The target is a phage head-tail connector protein from Planococcaceae.

Target sequence: MDYKPSEKDIDEIKSINGISAEVTKHDDYYRTMLPMLLEVVVGHTNNTFGGVYPDGSINLPGPVKIYLAKALERSLMTTGLKSRSMGSVSYSYDTSVPKELEGFLAPYKKVRFRASR

Starting nanobody, numbered sequentially: QVQLQESGGGLVQAGDSLRLSCAASGRTDGLYMSGWFRQAPGKEREFVAGIGLILGSRHYADFVKGRFTISRDNVKNTVYLQMNSLKPEDTAVYYCAADPRFYPGSFRRFGQYWGQGTQVTVSS

Predicted starting complex, target first:
């Protein structure tokens, strides 16, 4: 099953960042970028958080949600000028975890078991 | 080892659709990313589309412009590329690729394993 952010997930991201639910100008960006940012979390932590349920949802711990909100905010600041100059836009994304946000993910890192050759 | 087998290529007219398939076999449980590259004669291989195999995030080259859709079937270990509104410029050999590694800085790097390629030819 593919992860599909809900309207509630989008509103929660905005709430963490102090953005009113009525401010919807970036909702499509959030919807597009959340799966990408969460793939970074999964890759970085080696943690699937129990996987994606049949309805497309995933059960995330609060600190991971805070990470996602802050990573989205950071991503918007990086692309803000680009968004004004681009009509239909393919979003480019840095898969590095910012040093300042590492602490939100550290408790959820799992030991990577190396697959046999 | 992982083996990748493409299928679905062929000769079509401009405006037509094709669906490419990439079946993965072997030790597929560790794969992180999979997707498609293409190479036209005399050109460098270029990224077309990628999908994260854990969460299903989808990534496209700019030239796709909504014409192509990547998808997956985790039960069959198969990744698909639905190509609509094909143009003569889409003529190329299309390669499936997959990788068990996470590459910081890009969702477009997943070249550990490669298929043999399938020819797509779009006539005017």
């Amino acid at each position: 099953m593919d992860y599909k952010p809900s309207e509630k997930d989008i509103d929660e991201i905005k709430s963490i960042n102090g953005i009113s639910a009525e401010v919807t100008k970036h909702d499509d960006y959030y919807r597009t970028m959340l799966p990408m940012l969460l793939e970074v979390v999964v890759g970085h932590t080696n943690n699937t958080f129990g996987g994606v349920y049949p309805d497309g949802s995933i059960n995330l711990p609060g600190p991971v949600k805070i990470y996602l909100a802050k990573a989205l905010e950071r991503s918007l600041m990086t692309t803000g000028l680009k968004s004004r100059s681009m009509g239909s836009v393919s979003y480019s994304y840095d898969t590095s975890v910012p040093k300042e946000l590492e602490g939100f993910l550290a408790p959820y890192k799992k030991v990577r078991f190396r697959a046999s050759r | 080892q992982v083996q990748l087998q493409e299928s679905g290529g062929g000769l079509v007219q401009a405006g037509d659709s094709l669906r490419l398939s990439c079946a993965a076999s072997g030790r597929t449980d560790g794969l992180y990313m999979s997707g498609w590259f293409r190479q036209a004669p005399g050109k460098e291989r270029e990224f077309v589309a990628g999908i994260g195999l854990i969460l299903g995030s989808r990534h496209y080259a700019d030239f796709v412009k909504g014409r192509f859709t990547i998808s997956r079937d985790n039960v069959k270990n198969t990744v698909y590329l639905q190509m609509n509104s094909l143009k003569p410029e889409d003529t190329a050999v299309y390669y499936c690729a997959a990788d068990p590694r996470f590459y910081p800085g890009s969702f477009r790097r997943f070249g550990q394993y490669w298929g043999q390629g399938t020819q797509v030819t779009v006539s005017s």

Every structure and outcome here is a computed prediction, untested by experiment.

## Trial 1: Positions 52 and 100

We begin with G52E/P100R. The binder's Gly52, in CDR2, grazes target Glu39, and the backbone of Pro100, in CDR3, hydrogen-bonds to target Arg112. This variant is predicted to bind less tightly than the starting design, which we keep. No reliable pose emerges, perhaps because each new side chain brings its charge toward a like one.

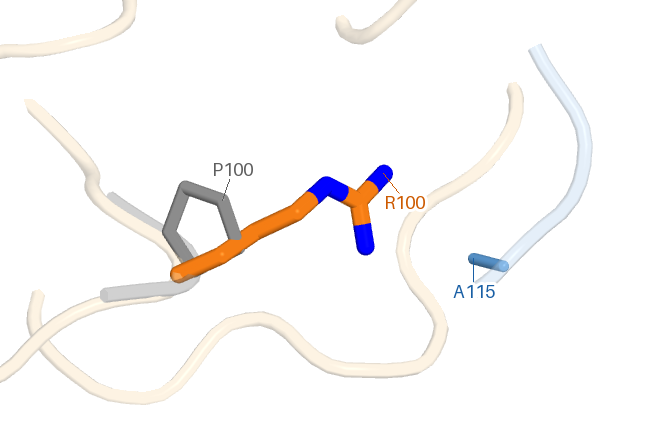
P100R overlaid on the earlier pose near target Ala115, with the old side chain gray, the new one orange and target residues blue. Only one of the repeated predictions is pictured each time, with dashes for its possible hydrogen bonds; the text counts only contacts that most of the models share.

## Trial 2: Positions 32 and 57

Next comes Y32K/S57A. Tyr32, in CDR1, hydrogen-bonds to the target's Glu39 backbone and rests on Gly43. Ser57, in CDR2, lies against target Pro35 and hydrogen-bonds to Glu39. Predicted binding moves sharply upward, and we carry both mutations forward.

The pose shifts. Ala57 nestles against the target's Pro35, Met36 and Glu39, bonding to Glu39 through its backbone, while the binder's Phe102 gains Met36 and Glu39. Lys32 keeps Gly43 but sits near the target's positive Arg112. A snugger fit on this helix may explain the gain, though neither mutation is tested alone.

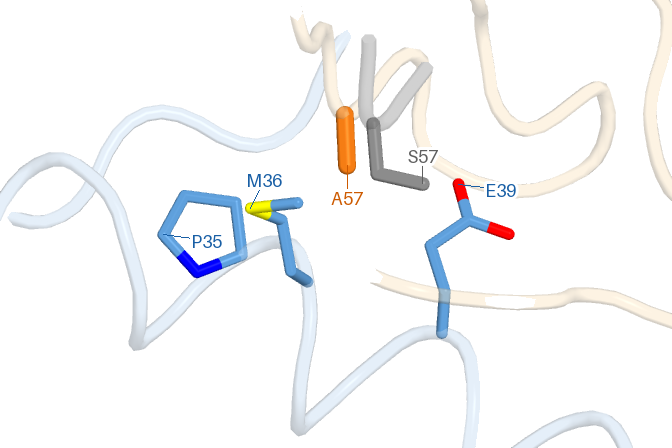
S57A with target Pro35, Met36 and Glu39.

## Trial 3: Positions 30, 53, 55 and 57

Now take G30Y/L53N/L55I/A57I. Gly30 has no stable contact, and Leu53 brushes target Glu39. Leu55 lies among the target's Tyr3, Leu38, Glu39 and Val42, its backbone bonding to Tyr3 and Glu39, and Ala57 sits on the helix. With these mutations in place, the binder is predicted to bind far worse than the best design so far. It has no convincing pose, possibly because isoleucine, branching near the backbone, crowds this close-fitting loop.

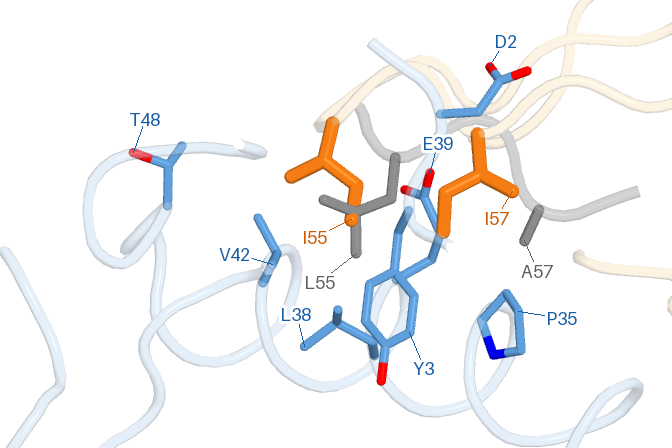
L55I/A57I with target Tyr3, Pro35, Leu38, Glu39 and Val42.

## Trial 4: Positions 29 and 104

In D29F/P104M, we replace Asp29, which forms a salt bridge with target Arg114, and Pro104, which touches target Met36, Val40 and Tyr93. The variant is expected to be less able to bind. The pose shifts, Phe29 finds no lasting partner, and Met104 retains only Met36. Losing either the charge pair or the hydrophobic contact could be responsible.

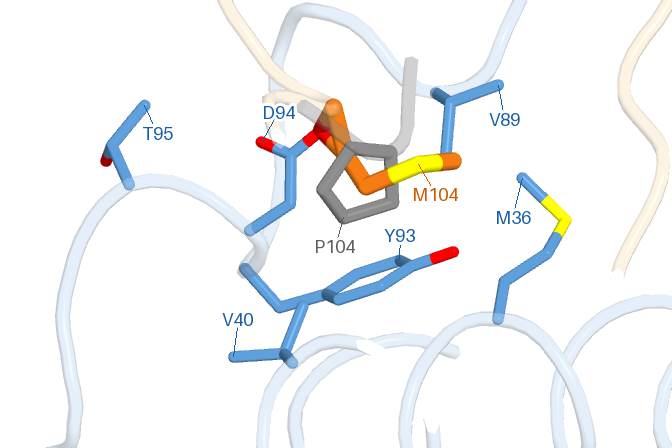
P104M with target Met36, Val40 and Tyr93.

## Trial 5: Positions 52 and 105

G52L/G105L changes the glycine beside target Glu39 and a CDR3 glycine that skims target Tyr91, Ser92 and Tyr93. Our model estimates that binding is greatly diminished. It cannot place the binder reliably, so we can only suspect that position 52 lacks room for a side chain.

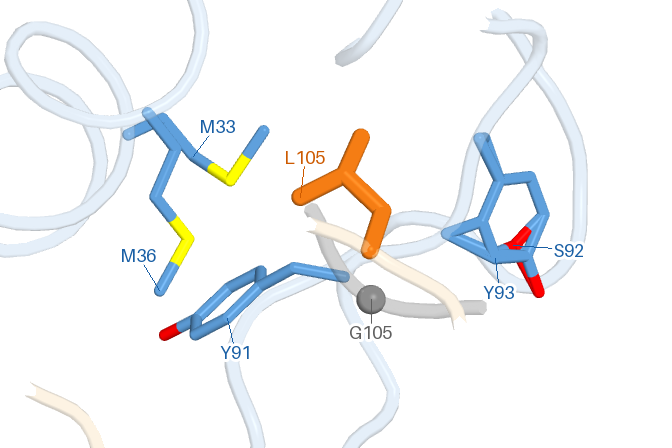
G105L with target Met36, Tyr91, Ser92 and Tyr93.

## Trial 6: Positions 54, 58, 103 and 105

Consider I54K/R58Y/Y103E/G105W. Ile54 leans on target Val42, Arg58 pairs with target Asp2, Tyr103 rests on target Thr95, and Gly105 makes only glancing contact. This variant is predicted to bind less tightly than the best design so far.

Trp105 reaches the target's Met33, Leu37 and Tyr93 and hydrogen-bonds to its Tyr29 and Ser75. Lys54 keeps Val42 and adds a backbone bond to Glu39. But the salt bridge goes, and Glu103 hardly reaches Thr95. Added contacts, it seems, need not make a better design.

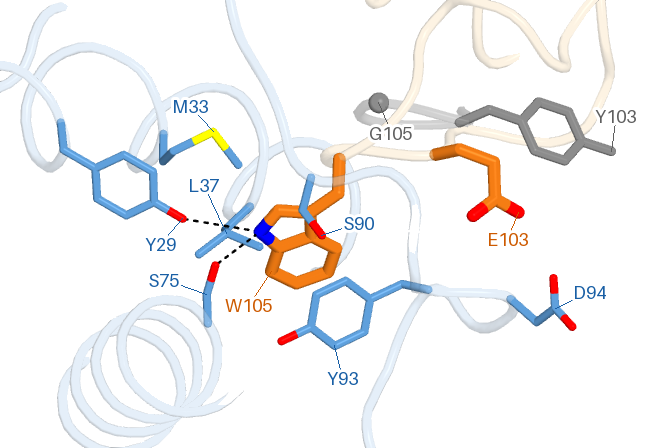
G105W/Y103E with target Tyr29, Met33, Leu37, Ser75 and Tyr93.

## Trial 7: Positions 52, 55, 57 and 106

With G52A/L55R/A57F/S106F, we alter Gly52, Leu55 and Ala57, all facing target Glu39, along with Ser106, which brushes target Ser92 and Tyr93. Predicted binding goes steeply downward, and no dependable pose remains. Arginine probably suits Leu55's hydrophobic surroundings poorly, and phenylalanine may be too large for position 57.

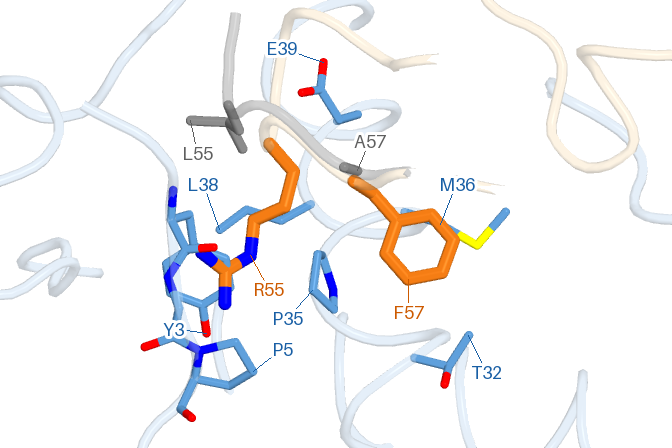
L55R/A57F overlaid on the earlier pose, with target Tyr3, Pro35, Met36, Leu38 and Glu39.

## Trial 8: Positions 58 and 104

R58L/P104L replaces the partner of target Asp2 and the proline against target Met36, Val40 and Tyr93. With this pair in place, the binder is predicted to bind much worse. Leu104 keeps Met36 and Val40, but the salt bridge disappears and the pose shifts. The binder's Lys32, Phe102 and Tyr103 each lose contact too, so the cost may come from the rearrangement as a whole.

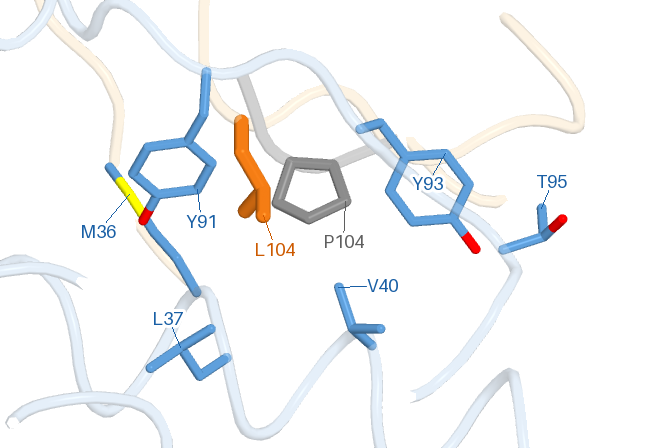
P104L with target Met36, Val40 and Tyr93.

## Trial 9: Positions 54 and 55

I54R/L55S changes Ile54, on target Val42, and Leu55, between target Tyr3 and the helix. The variant is expected to be far less able to bind, and its placement is uncertain. A small, polar serine would presumably leave Leu55's hydrophobic site unfilled.

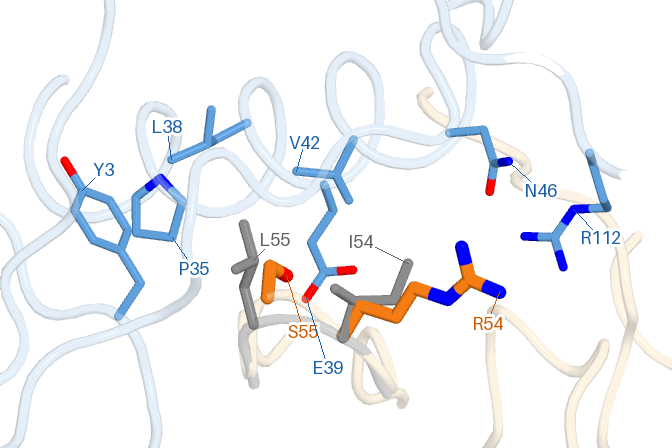
L55S/I54R overlaid on the earlier pose, with target Tyr3, Leu38, Glu39, Val42 and Arg112.

## Trial 10: Positions 52 and 54

G52D/I54H acts on the residues next to target Glu39 and Val42. Our model estimates a large loss of binding, with no credible pose. Every Gly52 replacement, even alanine, has had this effect on the pose. That suggests the loop needs glycine's size or flexibility, although other mutations always come along.

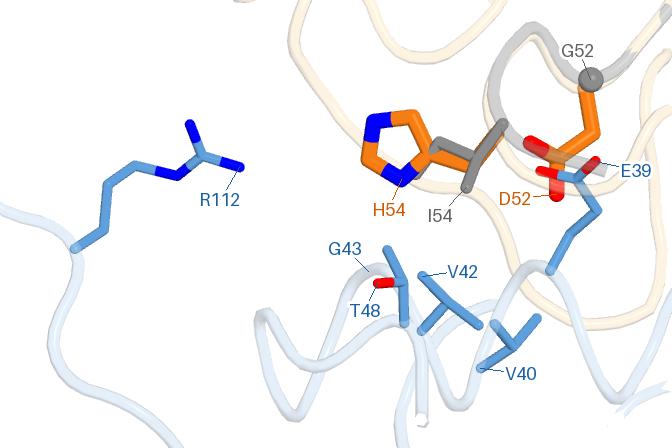
I54H/G52D overlaid on the earlier pose, with target Glu39, Val42 and Gly43.

## Trial 11: Positions 103 and 105

In Y103N/G105K, we change the tyrosine on target Thr95 and the glycine skirting target Tyr91 to Tyr93. This variant is predicted to bind more tightly and becomes the best design so far. Lys105 lies against target Asp94, while Asn103 makes no lasting contact and the binder's Lys32 leaves Gly43. A positive side chain beside an acidic one may help, but we see no salt bridge and cannot separate the mutations.

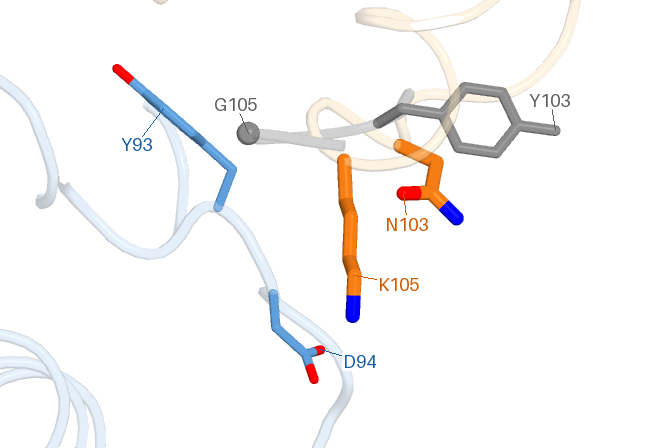
G105K/Y103N with target Tyr93 and Asp94, the old binder overlaid on the new pose.

## Trial 12: Positions 54 and 55

Now for I54E/L55F. Ile54 still touches target Val42, and Leu55 contacts target Tyr3, Leu38 and Glu39. Predicted binding moves downward. Phe55 preserves the backbone bonds and extends to the target's Val42, Val52 and Ile58, while Glu54 keeps Val42 and bonds to Glu39 through its backbone. These contacts do not explain the decline, though Glu54 does put negative charge near Glu39.

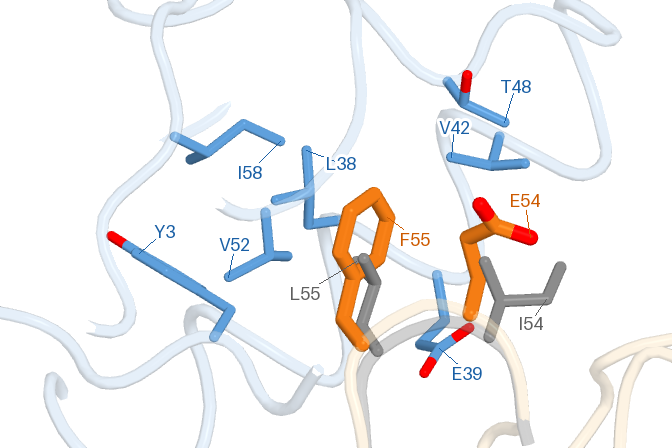
L55F/I54E with target Tyr3, Leu38, Glu39, Val42, Val52 and Ile58.

## Trial 13: Positions 32, 54, 58 and 104

Next is K32E/I54R/R58T/P104L. Lys32 now has no stable partner, Ile54 touches target Val42, Arg58 pairs with target Asp2, and Pro104 touches target Met36. With these mutations in place, the binder is predicted to bind better, and we carry them all forward.

Leu104 covers target Met36 and Tyr93. Arg54 keeps Val42 and adds a backbone bond to Glu39, despite approaching the target's positive Arg112. Glu32 lightly contacts Arg112, perhaps offsetting that repulsion, and Thr58 gives up the salt bridge. Both I54R and P104L appeared earlier in much poorer variants, so their effects probably depend on the surrounding sequence.

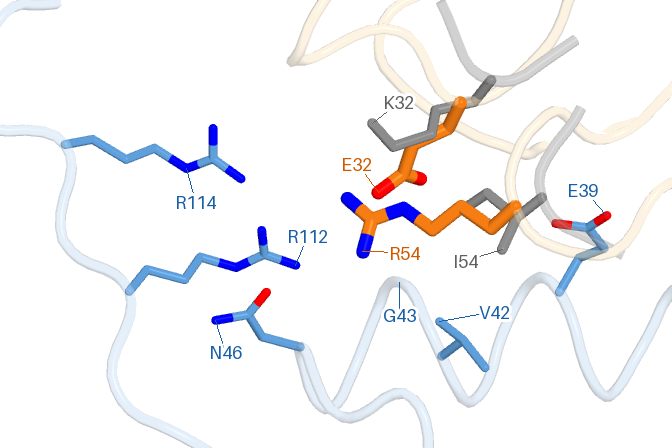
I54R/K32E with target Glu39, Val42, Gly43 and Arg112.

## Trial 14: Positions 101 and 108

R101I/R108Y replaces CDR3 arginines that have no persistent target contact. The variant is expected to be less able to bind. Neither new residue engages the target. Elsewhere, the binder's Arg54 gains a hydrogen bond to target Asn46, and its His59 loses target Tyr93. The cause may be indirect, through loop shape or overall charge.

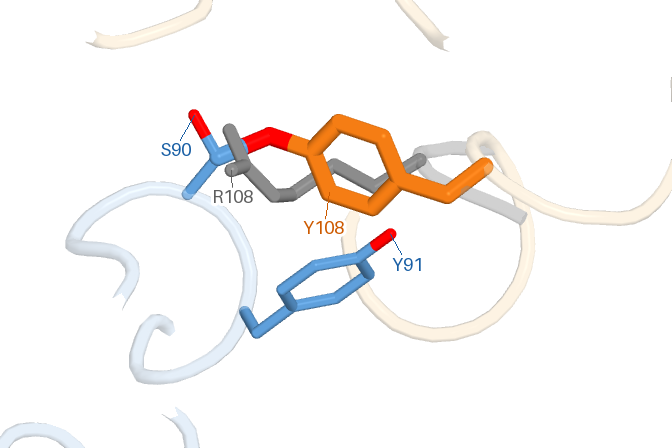
R108Y with target Ser90 and Tyr91.

## Trial 15: Positions 106 and 112

S106R/Q112D changes Ser106 and Gln112 in the binder's CDR3, neither in regular contact with the target. Our model estimates essentially no change in binding, and we keep the best design so far. The new side chains find no steady partners either, which likely explains the indifference.

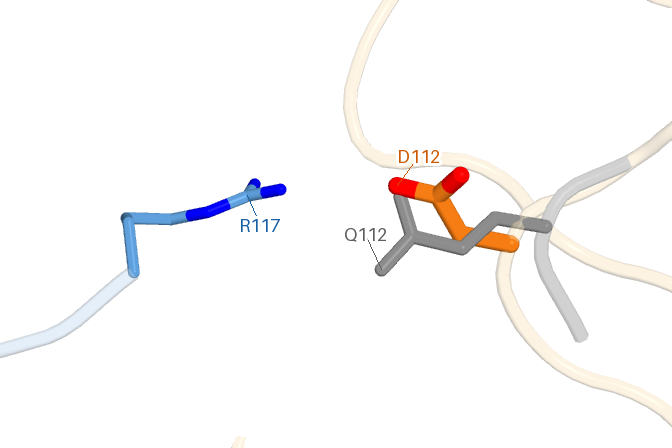
Q112D with target Arg117.

## Trial 16: Positions 30, 32, 54 and 104

Take G30I/E32N/R54N/L104W. Gly30 grazes target Arg117, and Glu32 brushes target Glu39, Gly43 and Arg112. Arg54 contacts target Val42 and Glu39, and Leu104 covers target Met36 and Tyr93. This variant is predicted to bind less tightly. Asn54 preserves the contacts at its position, but Trp104 leaves Met36 and Tyr93, and the binder's Phe102 also loses Met36. Tryptophan may be too bulky for that patch.

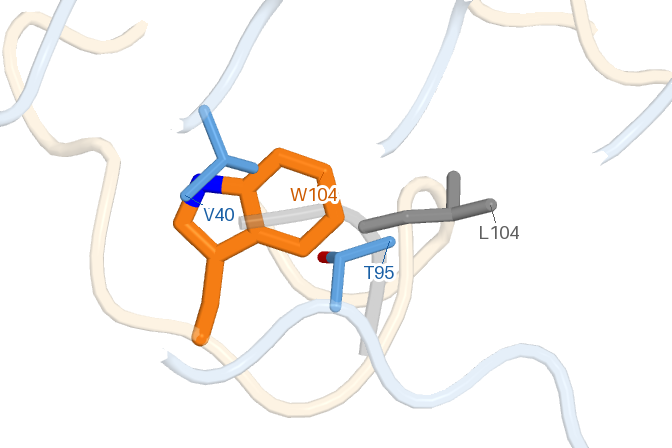
L104W with target Val40 and Thr95, the old binder overlaid on the new pose.

## Trial 17: Positions 54 and 56

R54Q/G56D changes Arg54, on target Val42, and Gly56, both of which bond to target Glu39 through their backbones. Predicted binding goes sharply downward, with no trustworthy pose. Since position 54 accommodates several polar residues, Asp56 is the likelier cause: it could distort the loop and repel Glu39.

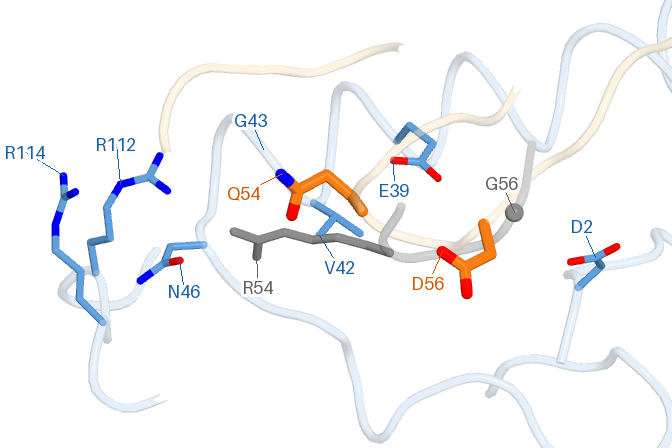
R54Q/G56D with target Glu39, Val42 and Arg112.

## What this target wants

The best design overall comes from trial 13 and carries Y32E/I54R/S57A/R58T/Y103N/P104L/G105K. It is predicted to bind far better than the start, with a confidently modelled interface.

Final sequence: QVQLQESGGGLVQAGDSLRLSCAASGRTDGLEMSGWFRQAPGKEREFVAGIGLRLGATHYADFVKGRFTISRDNVKNTVYLQMNSLKPEDTAVYYCAADPRFNLKSFRRFGQYWGQGTQVTVSS

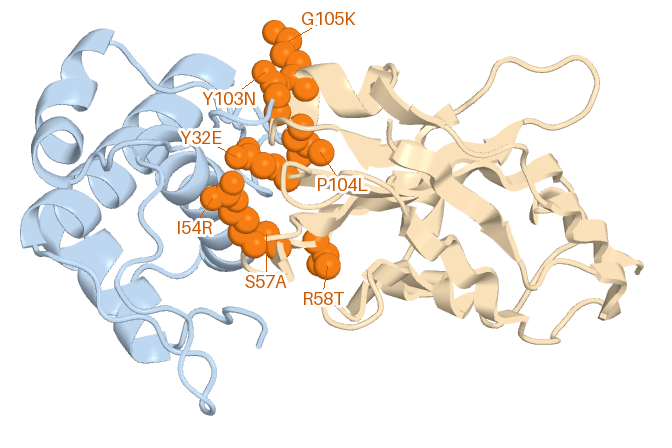
The final complex, with the target pale blue, the binder pale orange and side chains that differ from the start as orange spheres.

The predictions favor a CDR2 loop whose backbone, from residues 54 to 57, hydrogen-bonds to target Glu39. That loop appears to want glycine at 52 and 56, a small alanine at 57, and leucine at 55 against target Tyr3, Leu38 and Val42. Position 54 is more permissive, with several side chains able to rest on Val42.

Alongside it, the predictions favor hydrophobic cover for target Met36, supplied by the binder's Phe102 and Leu104 together with His59, and extending to target Val40 and Tyr93. Framework Arg72 provides a salt bridge to target Asp2, while the one from position 58 can be spared.

They weigh against side chains at 52, acid at 56, bulk at 57, polar residues at 55 and tryptophan at 104. Since every trial combines mutations, each of these preferences remains an inference.